# Designing a minibinder for alpha-tocopherol transfer protein

The target is alpha-tocopherol transfer protein from *Araneus ventricosus*, possibly a single domain of it.

Target sequence: MWVKGLTPSLVKRAEIELNETPATRTAALEELILAIKDEPGFTPLMDEEFLLRFLRAKKFEVSRAFNTLKNYYDFKHRYSGDITDFLPKDLKSVFEADKVLGSPKRGFDGEGILILSAGSFNIDKFTPEQLFATTLVTAEIGIEAEFAQVCGCRIIFDFGGLTWWKLKHYVNPSFIGGVCKAIQDVMPIRICGIHVVNEPVYFTCAYQTIKPILSKKLKERVCIYFY

Starting binder sequence: MSSSSGRRFRLVGVELTEEQAAEVLGELSKLSKKKQDEIFRIIRNLVEENPERARNDPEFQAMLYLSLTLLIAILAAD

Backbone model:
């Protein structure tokens, strides 16, 4: 039931959680297509299946979906130069390291599961930007499945093996800023929760420090769980 | 975490390598003065609550740097 097309249960869930019915889908796609045509110089993919991902990610709020679609193309240019160059030779070897996985199993509420082994990722061989690019490709493949578009995604960050030496390579403002932007306004993915495992104690303290600021900035609440 | 033998910098009590300082200051300069002041207030309060750990505890220093970096990133996002 997680192949092409929505199952009856997913249809019901899309209606309840996303305001998606045949009527709203048709109306929202037409509105989004008009917004695209009215935007000078903007020529995204026009496949309805592709555009629908953005509508579902933003619960059929067309203006937000359109902004995310524009941000998606702007972000792709900054990281890969063009969309067809998304998997260079360096990313193939990063994929082969198996530190970014789309789980074949779904979450309790039917969500897609993305697992990042950030702690054991070999930062002597690869850059954090390569890990990030590989994660984005994996997520993009995962959202082709309609169940993930409707039910959302959960991210598991596995920090097992993380040392302070590795941490310094991940935490710089430019890189973290890009990651935050991608989660909120770039990729057509609803993140239902972020699950942190094997983290150093200081991660929890840092989260408590930023939580009030983060709560003010988030358009949608993302719960972060520490185990 | 101060295993780098390079020049050290201190920003509101947070120890930074030369590379970290360049990145942090570059990103901070893109924020409004109001946002910079908000970040500095939050970090300074953390340091003042545990000044000995801020100077001598690598784990606490990691927490301060991570908090600083995340605050900058969050306030830079539109």
């Amino acid at each position: 039931m997680w192949v092409k097309g929505l199952t009856p249960s997913l249809v019901k869930r899309a209606e309840i959680e996303l305001n998606e019915t045949p009527a709203t889908r048709t109306a929202a796609l037409e509105e989004l297509i008009l917004a695209i045509k009215d935007e000078p110089g903007f020529t995204p993919l026009m496949d309805e299946e592709f555009l629908l991902r953005f509508l579902r990610a933003k619960k059929f709020e067309v203006s937000r979906a359109f902004n995310t679609l524009k941000n998606y193309y702007d972000f792709k240019h900054r990281y890969s130069g063009d969309i067809t160059d998304f998997l260079p030779k360096d990313l193939k070897s990063v994929f082969e390291a198996d530190k970014v996985l789309g789980s074949p199993k779904r979450g309790f509420d039917g969500e897609g599961i993305l697992i990042l082994s950030a702690g054991s990722f070999n930062i002597d061989k690869f850059t954090p930007e390569q890990l990030f690019a590989t994660t984005l490709v994996t997520a993009e493949i995962g959202i082709e499945a309609e169940f993930a578009q409707v039910c959302g995604c959960r991210i598991i960050f596995d920090f097992g093996g993380l040392t302070w030496w590795k941490l310094k390579h991940y935490v710089n403002p430019s890189f973290i800023g890009g990651v935050c932007k991608a989660i909120q306004d770039v990729m057509p993915i609803r993140i239902c929760g972020i699950h942190v495992v094997n983290e150093p104690v200081y991660f929890t303290c840092a989260y408590q420090t930023i939580k009030p600021i983060l709560s003010k900035k988030l358009k949608e609440r993302v719960c972060i769980y520490f185990y | 975490m101060s295993s780098s033998s390079g020049r050290r910098f201190r920003l509101v009590g947070v120890e930074l390598t030369e590379e970290q300082a360049a990145e942090v200051l570059g990103e901070l300069s893109k924020l409004s003065k109001k946002k910079q002041d908000e970040i500095f207030r939050i970090i300074r309060n953390l340091v003042e609550e545990n000044p000995e750990r801020a100077r001598n505890d690598p784990e606490f220093q990691a927490m301060l740097y991570l908090s600083l970096t995340l605050l900058i990133a969050i306030l830079a996002a539109d």

Every structure and outcome here reflects a model's prediction of the interface, and none is a laboratory measurement.

## 1. Q20E and A73G

What is the expected affinity change when the starting binder receives Q20E and A73G? An increase.

In the binder's first helix, Q20 only grazes target K168, whereas the negatively charged E20 forms a salt bridge with it. In the fourth helix, A73 rests against target I176, while G73 just brushes that area. Binder L70 now reaches I176, Y65 meets target K168, and T69 gains a hydrogen bond to the backbone of target V171.

The charge pair may help, and losing a methyl group may let the helix settle closer, but neither mutation is tested alone. This design becomes the parent sequence, the best so far, on which further mutations are made.

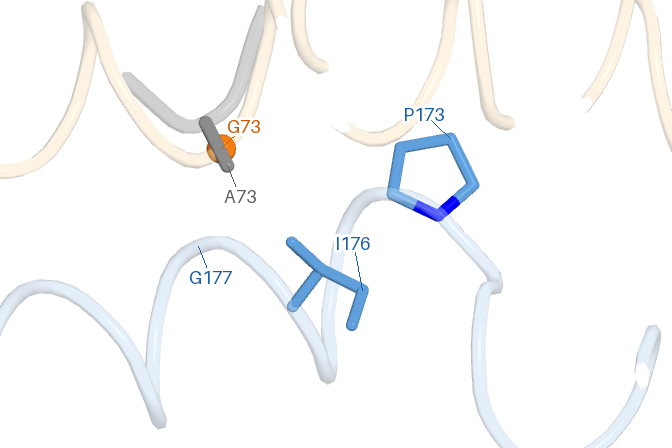
A73G near target P173, I176 and G177, with the old side chain in gray, the new one in orange and target residues in blue. Only one of the repeated predictions is pictured each time, with dashes for its possible hydrogen bonds; the text follows the consensus of the predictions, so the two can differ.

## 2. L70F

Is L70F predicted to be enhancing, neutral or detrimental for affinity? Neutral.

Binder L70, in the fourth helix, touches target I176 and I210. Phenylalanine keeps both and extends to V171, F203 and A206, while binder L66 picks up target W164. This hydrophobic patch seems to have room for a ring, yet the extra contact brings no clear benefit. The parent sequence stays.

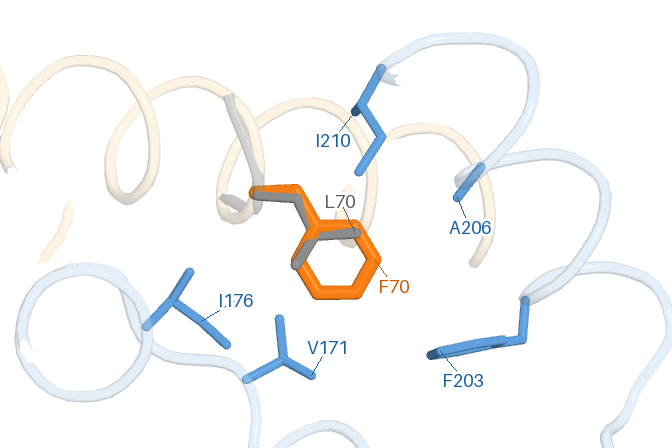
L70F among target V171, I176, F203, A206 and I210.

## 3. V24L and I42M

Where does the V24L and I42M design land in predicted binding, relative to the parent sequence? On par.

Binder position 24, in the first helix, still leans on target P173, and position 42, in the second, still meets target I213. Binder T69 trades its hydrogen bond for side-chain contact with target V171 and N172, and A77 gains target G177. These swaps preserve both hydrophobic character and partners, which may be why little changes. Neither is kept.

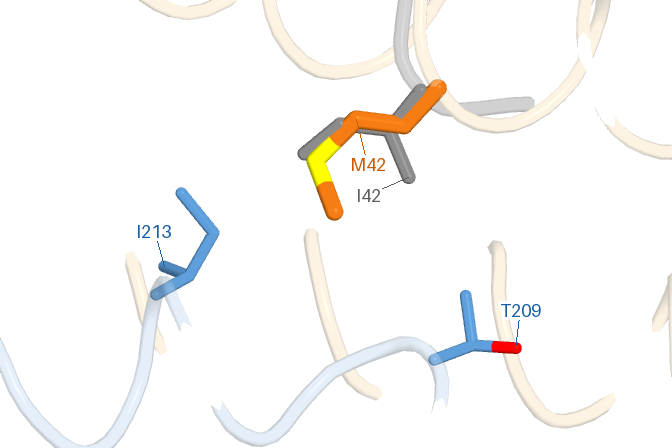
I42M beside target T209 and I213.

## 4. T69F and A77K

What effect should T69F and A77K have on binding? They are expected to diminish it greatly.

Both lie in the binder's fourth helix. F69 touches target V171 and P173 but cannot make threonine's hydrogen bond to the V171 backbone. A77 sits against target C180 and K181, whereas K77 contacts G177 instead. Binder E27 also loses target S174, and D78 loses its salt bridge to target K217.

A bulky ring may crowd the surface, and a lysine near target K181 may be repelled. Either could be responsible, and both are discarded.

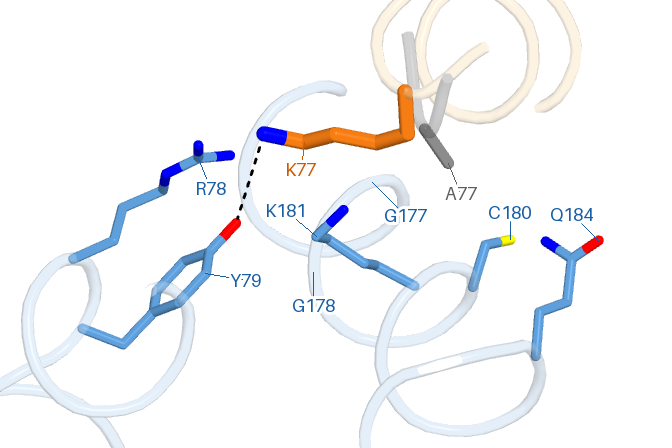
A77K with nearby target residues including G177, C180 and K181.

## 5. L66E and L75Q

How is affinity expected to change with L66E and L75Q? It is predicted to fall sharply.

In the parent sequence's fourth helix, L66 nestles against target V171, F203 and A206, and L75 touches target I213. The model cannot place the mutant reliably, so there are no new contacts to read. Burying glutamate among hydrophobic residues would strip away its water without offering an opposite charge. That is a likely cause, though L75Q may contribute. The parent sequence stands.

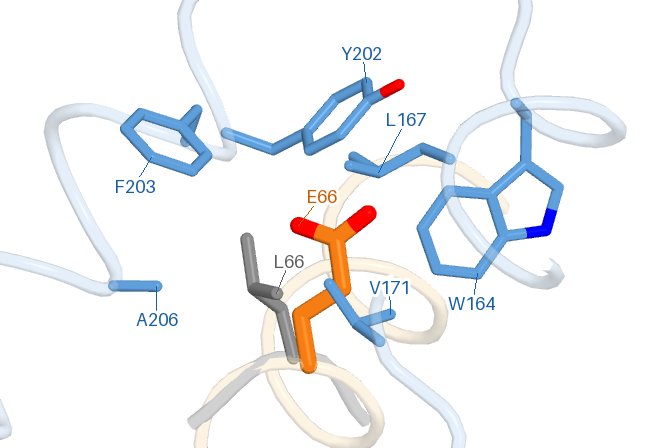
L66E laid onto the parent sequence's pose, amid target W164, L167, V171, Y202, F203 and A206.

## 6. T69V and L70F

Would you class T69V with L70F as enhancing, neutral or detrimental? Enhancing, according to the prediction.

Valine is about the size of threonine, with a methyl group in place of the hydroxyl. Binder V69 gives up the hydrogen bond and lies along target V171, N172 and P173. F70 again spreads from target I176 and I210 to V171, F203 and A206, and binder L66 again gains target W164.

Since L70F alone is neutral, the gain appears to need T69V, either for its own sake or in partnership with the ring. A compact nonpolar side chain seems to suit this target loop. Both mutations enter the parent sequence.

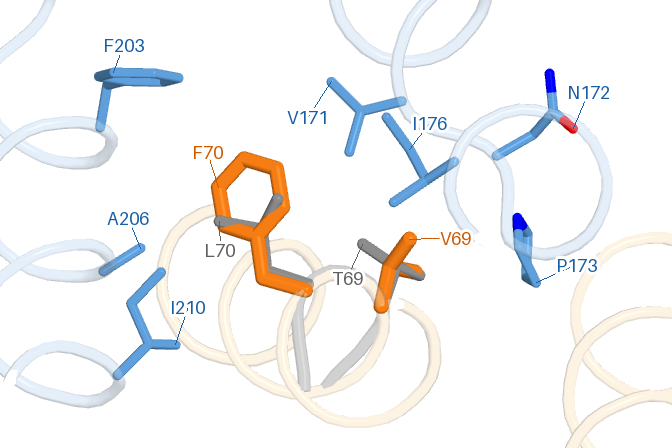
T69V and L70F against target V171, N172, P173, I176, F203, A206 and I210.

## 7. L66M and D78E

Does the L66M and D78E design land above, below or level with the parent sequence? Below it in predicted affinity.

Binder M66 keeps leucine's target partners: W164, L167, V171, Y202, F203 and A206. At the binder's C-terminus, E78 still touches target K217 but lacks the salt bridge that D78 makes. The charge is unchanged, so the longer side chain may position it poorly. The lost bridge is the visible difference, although methionine's flexibility could also carry a cost. Neither mutation is retained.

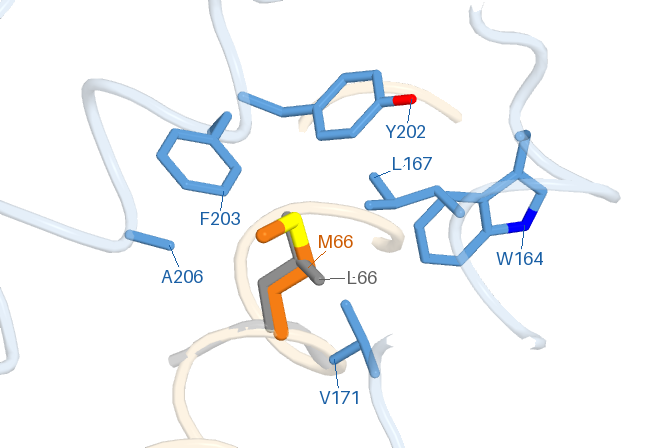
L66M surrounded by target W164, L167, V171, Y202, F203 and A206.

## 8. E38R and D78Q

In short, what are E38R and D78Q expected to do to binding? Diminish it.

In the binder's second helix, E38 hardly reaches target I213, while R38 lies against it. Binder I42 loses that residue and I74 gains it. Uncharged Q78 forms a hydrogen bond to the I213 backbone in place of the salt bridge with target K217.

Another design without this bridge fares worse, suggesting that it matters, though the arginine's effect cannot be separated. The parent sequence is unchanged.

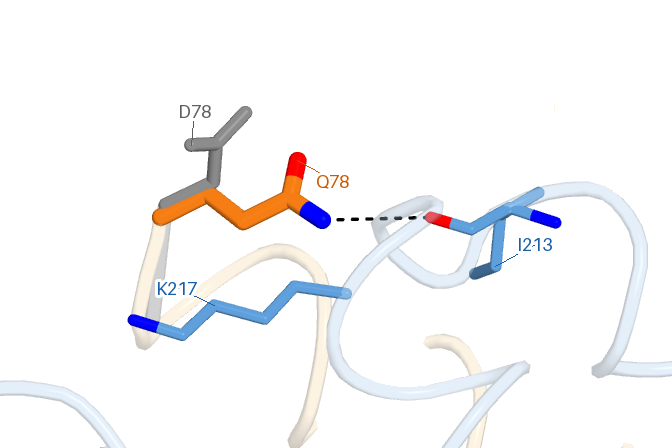
D78Q near target I213 and K217.

## 9. A62F and L75M

What affinity change is expected from A62F and L75M? A large decrease.

Binder A62, in the fourth helix, fits against target W164 and Y202. F62 adds L167 and K168, and M75 touches target I213 more fully than leucine does. Binder P58 and I74 also gain contacts. However, binder Y65 and L66 both lose target W164, and L66 loses F203. The ring may act as a wedge that displaces its neighbors, although L75M could share the blame. Both are dropped.

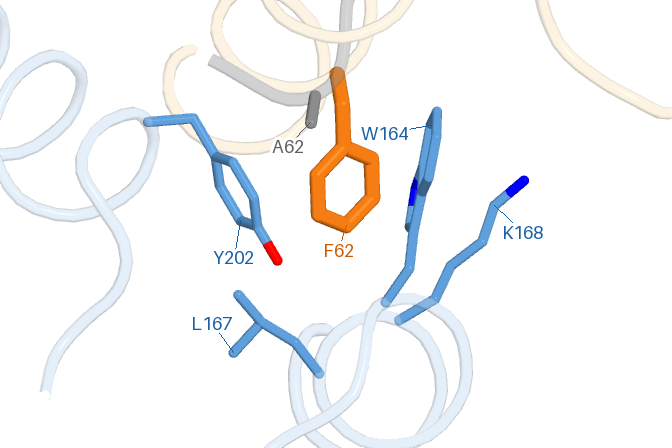
A62F beside target W164, L167, K168 and Y202.

## 10. A62L

On its own, is A62L computed to be enhancing, neutral or detrimental? Detrimental.

Binder L62 keeps target W164 and Y202 and adds K168, and I74 gains target K217. Once again, though, binder Y65 loses W164. This single mutation supports the inference that position 62 has little room, even for a side chain that matches its hydrophobic surroundings. Alanine stays.

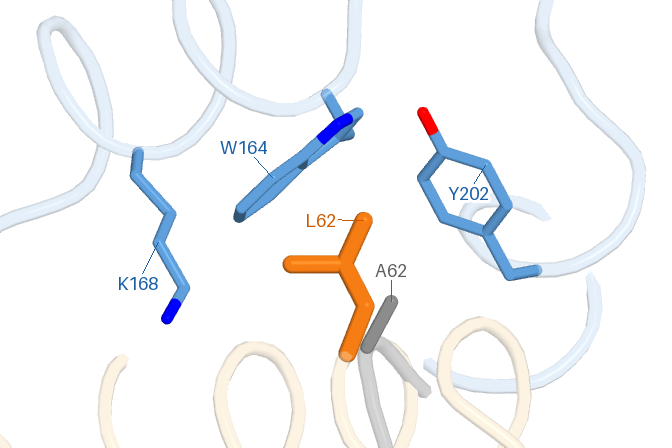
A62L beside target W164, K168 and Y202.

## 11. E23P

Where does E23P place the design relative to the parent sequence? Above it in predicted affinity.

Binder E23, in the first helix, rests on target P173, which P23 only skims. Elsewhere, binder V14 gains target W164, V24 gains P173 and F70 gains Y207. Meanwhile binder E27 loses target S174, L66 loses A206 and L71 loses I213.

These exchanges do not clearly explain the gain. Proline restricts the backbone and can bend a helix, so it may adjust how the binder sits. E23P joins the parent sequence.

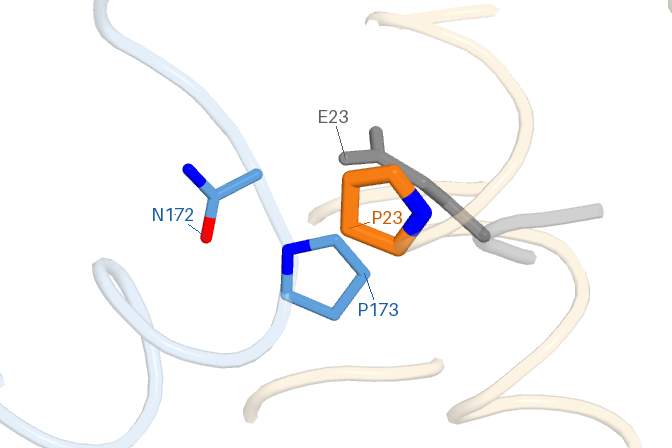
E23P near target N172 and P173.

## 12. E59F and L66M

How are E59F and L66M expected to affect binding? They should have essentially no effect.

In the binder's fourth helix, E59 touches target Y202, and F59 adds V201 and C205. M66 keeps target L167 and F203 and gains A206, but gives up W164, V171 and Y202. Binder L16 and E20 add contacts around target K168 and H169, while M63 loses Y202, and V69 and F70 lose V171.

Gains and losses may cancel. Methionine thus seems tolerable at 66, at least alongside F59, but neither mutation is adopted.

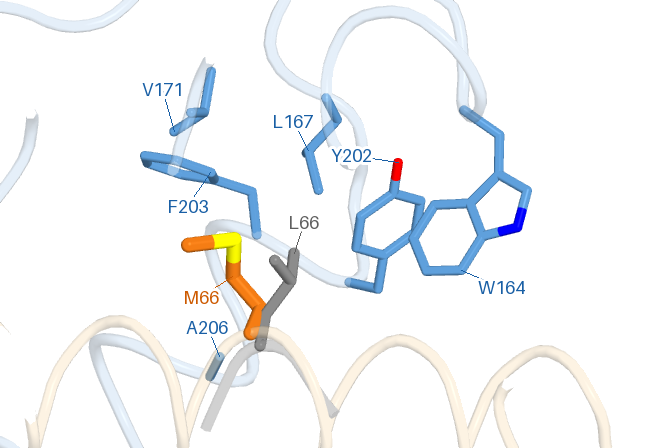
L66M with target W164, L167, V171, Y202, F203 and A206.

## 13. N45D and A76G

What is the expected affinity change for N45D and A76G? None to speak of.

Neither binder position 45, in the second helix, nor 76, in the fourth, touches the target consistently before or after mutation, which probably explains the indifference. Binder F70 loses target Y207, and D78 loses its close fit against target K217 while keeping the salt bridge. The parent sequence remains.

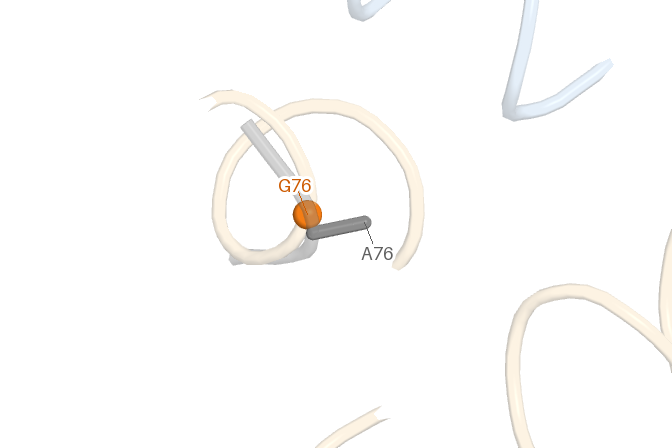
A76G, with no target residue close enough to be drawn.

## 14. E20A and I74D

Do E20A and I74D count as enhancing, neutral or detrimental? Detrimental, as modelled.

Binder A20 cannot form the salt bridge with target K168. In the fourth helix, I74 lies against target I210, L214 and K217, while D74 keeps only L214 and adds hydrogen bonds to target S215. Binder P23 and E27 gain contacts, but L66 loses target W164, and D78 loses K217 altogether.

The new hydrogen bonds apparently fail to repay the lost salt bridges and hydrophobic contact. Neither mutation can be singled out, and neither is kept.

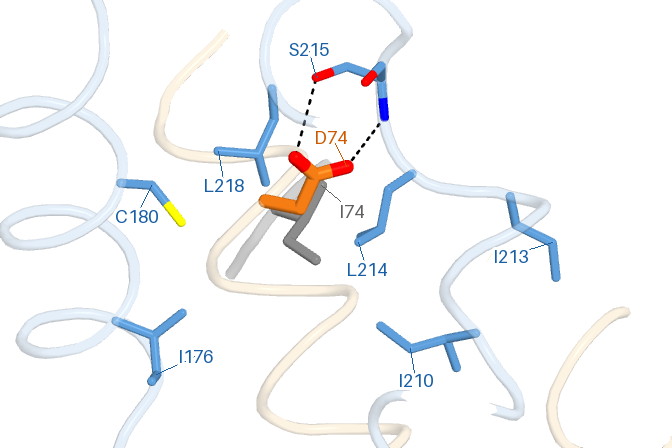
I74D among target residues including I210, L214 and S215.

## 15. L66D and I74V

Where does the L66D and I74V design fall against the parent sequence? Far below it in predicted binding.

Binder L66 is enclosed by target W164, L167, V171, Y202 and F203, and I74 meets target I210, L214 and K217. The mutant yields no trustworthy bound arrangement. I74V only shortens a hydrophobic side chain, whereas L66D echoes L66E, so a buried charge is the likelier cause, though it is never tested alone. Both mutations are discarded.

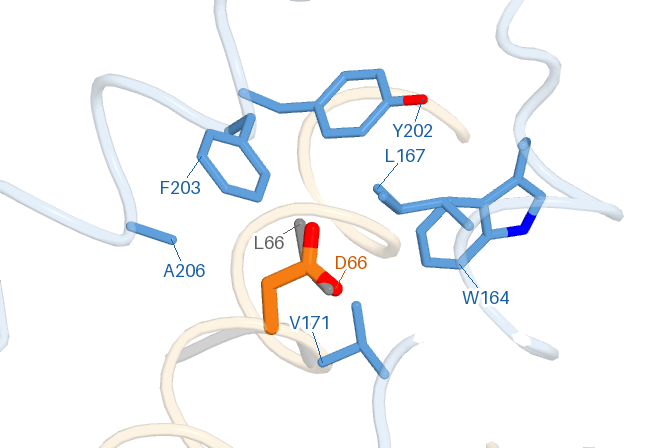
L66D laid onto the parent sequence's pose, amid target W164, L167, V171, Y202, F203 and A206.

## The best design

Design 11 is the best overall, carrying Q20E, E23P, T69V, L70F and A73G. Its interface is modelled with confidence, and it is predicted to bind far better than the starting binder.

Final binder sequence: MSSSSGRRFRLVGVELTEEEAAPVLGELSKLSKKKQDEIFRIIRNLVEENPERARNDPEFQAMLYLSLVFLIGILAAD

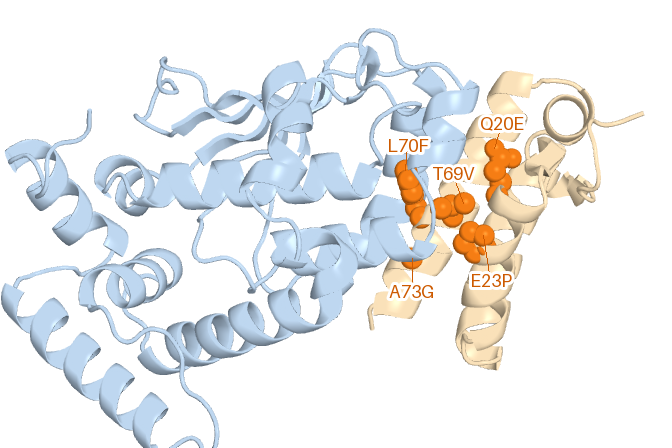
The final complex, with the target in pale blue, the binder in pale orange and side chains that differ from the start as orange spheres.

## What this target wants

The predictions favor a hydrophobic face on the binder's fourth helix. Leucine at 66 fills the patch around target W164, V171 and F203, while F70, L71 and I74 gather around target I210. Size matters too: the favored design has alanine at 62, against target W164 and Y202, and compact valine at 69, along target V171 to P173, paired with F70.

At the edges, the predictions favor acidic residues facing the target's lysines, with E20 at K168 and D78 at K217, though both are inferred from paired mutations. Proline at 23 is favored on its own, and glycine at 73 in company with E20.

The predictions argue against enlarging 62 and especially against an acid at 66. Designs with an acid at 74, a replacement for D78, or F69 together with K77 also score lower. Added contacts do not guarantee a predicted gain, particularly when they come at the expense of existing ones.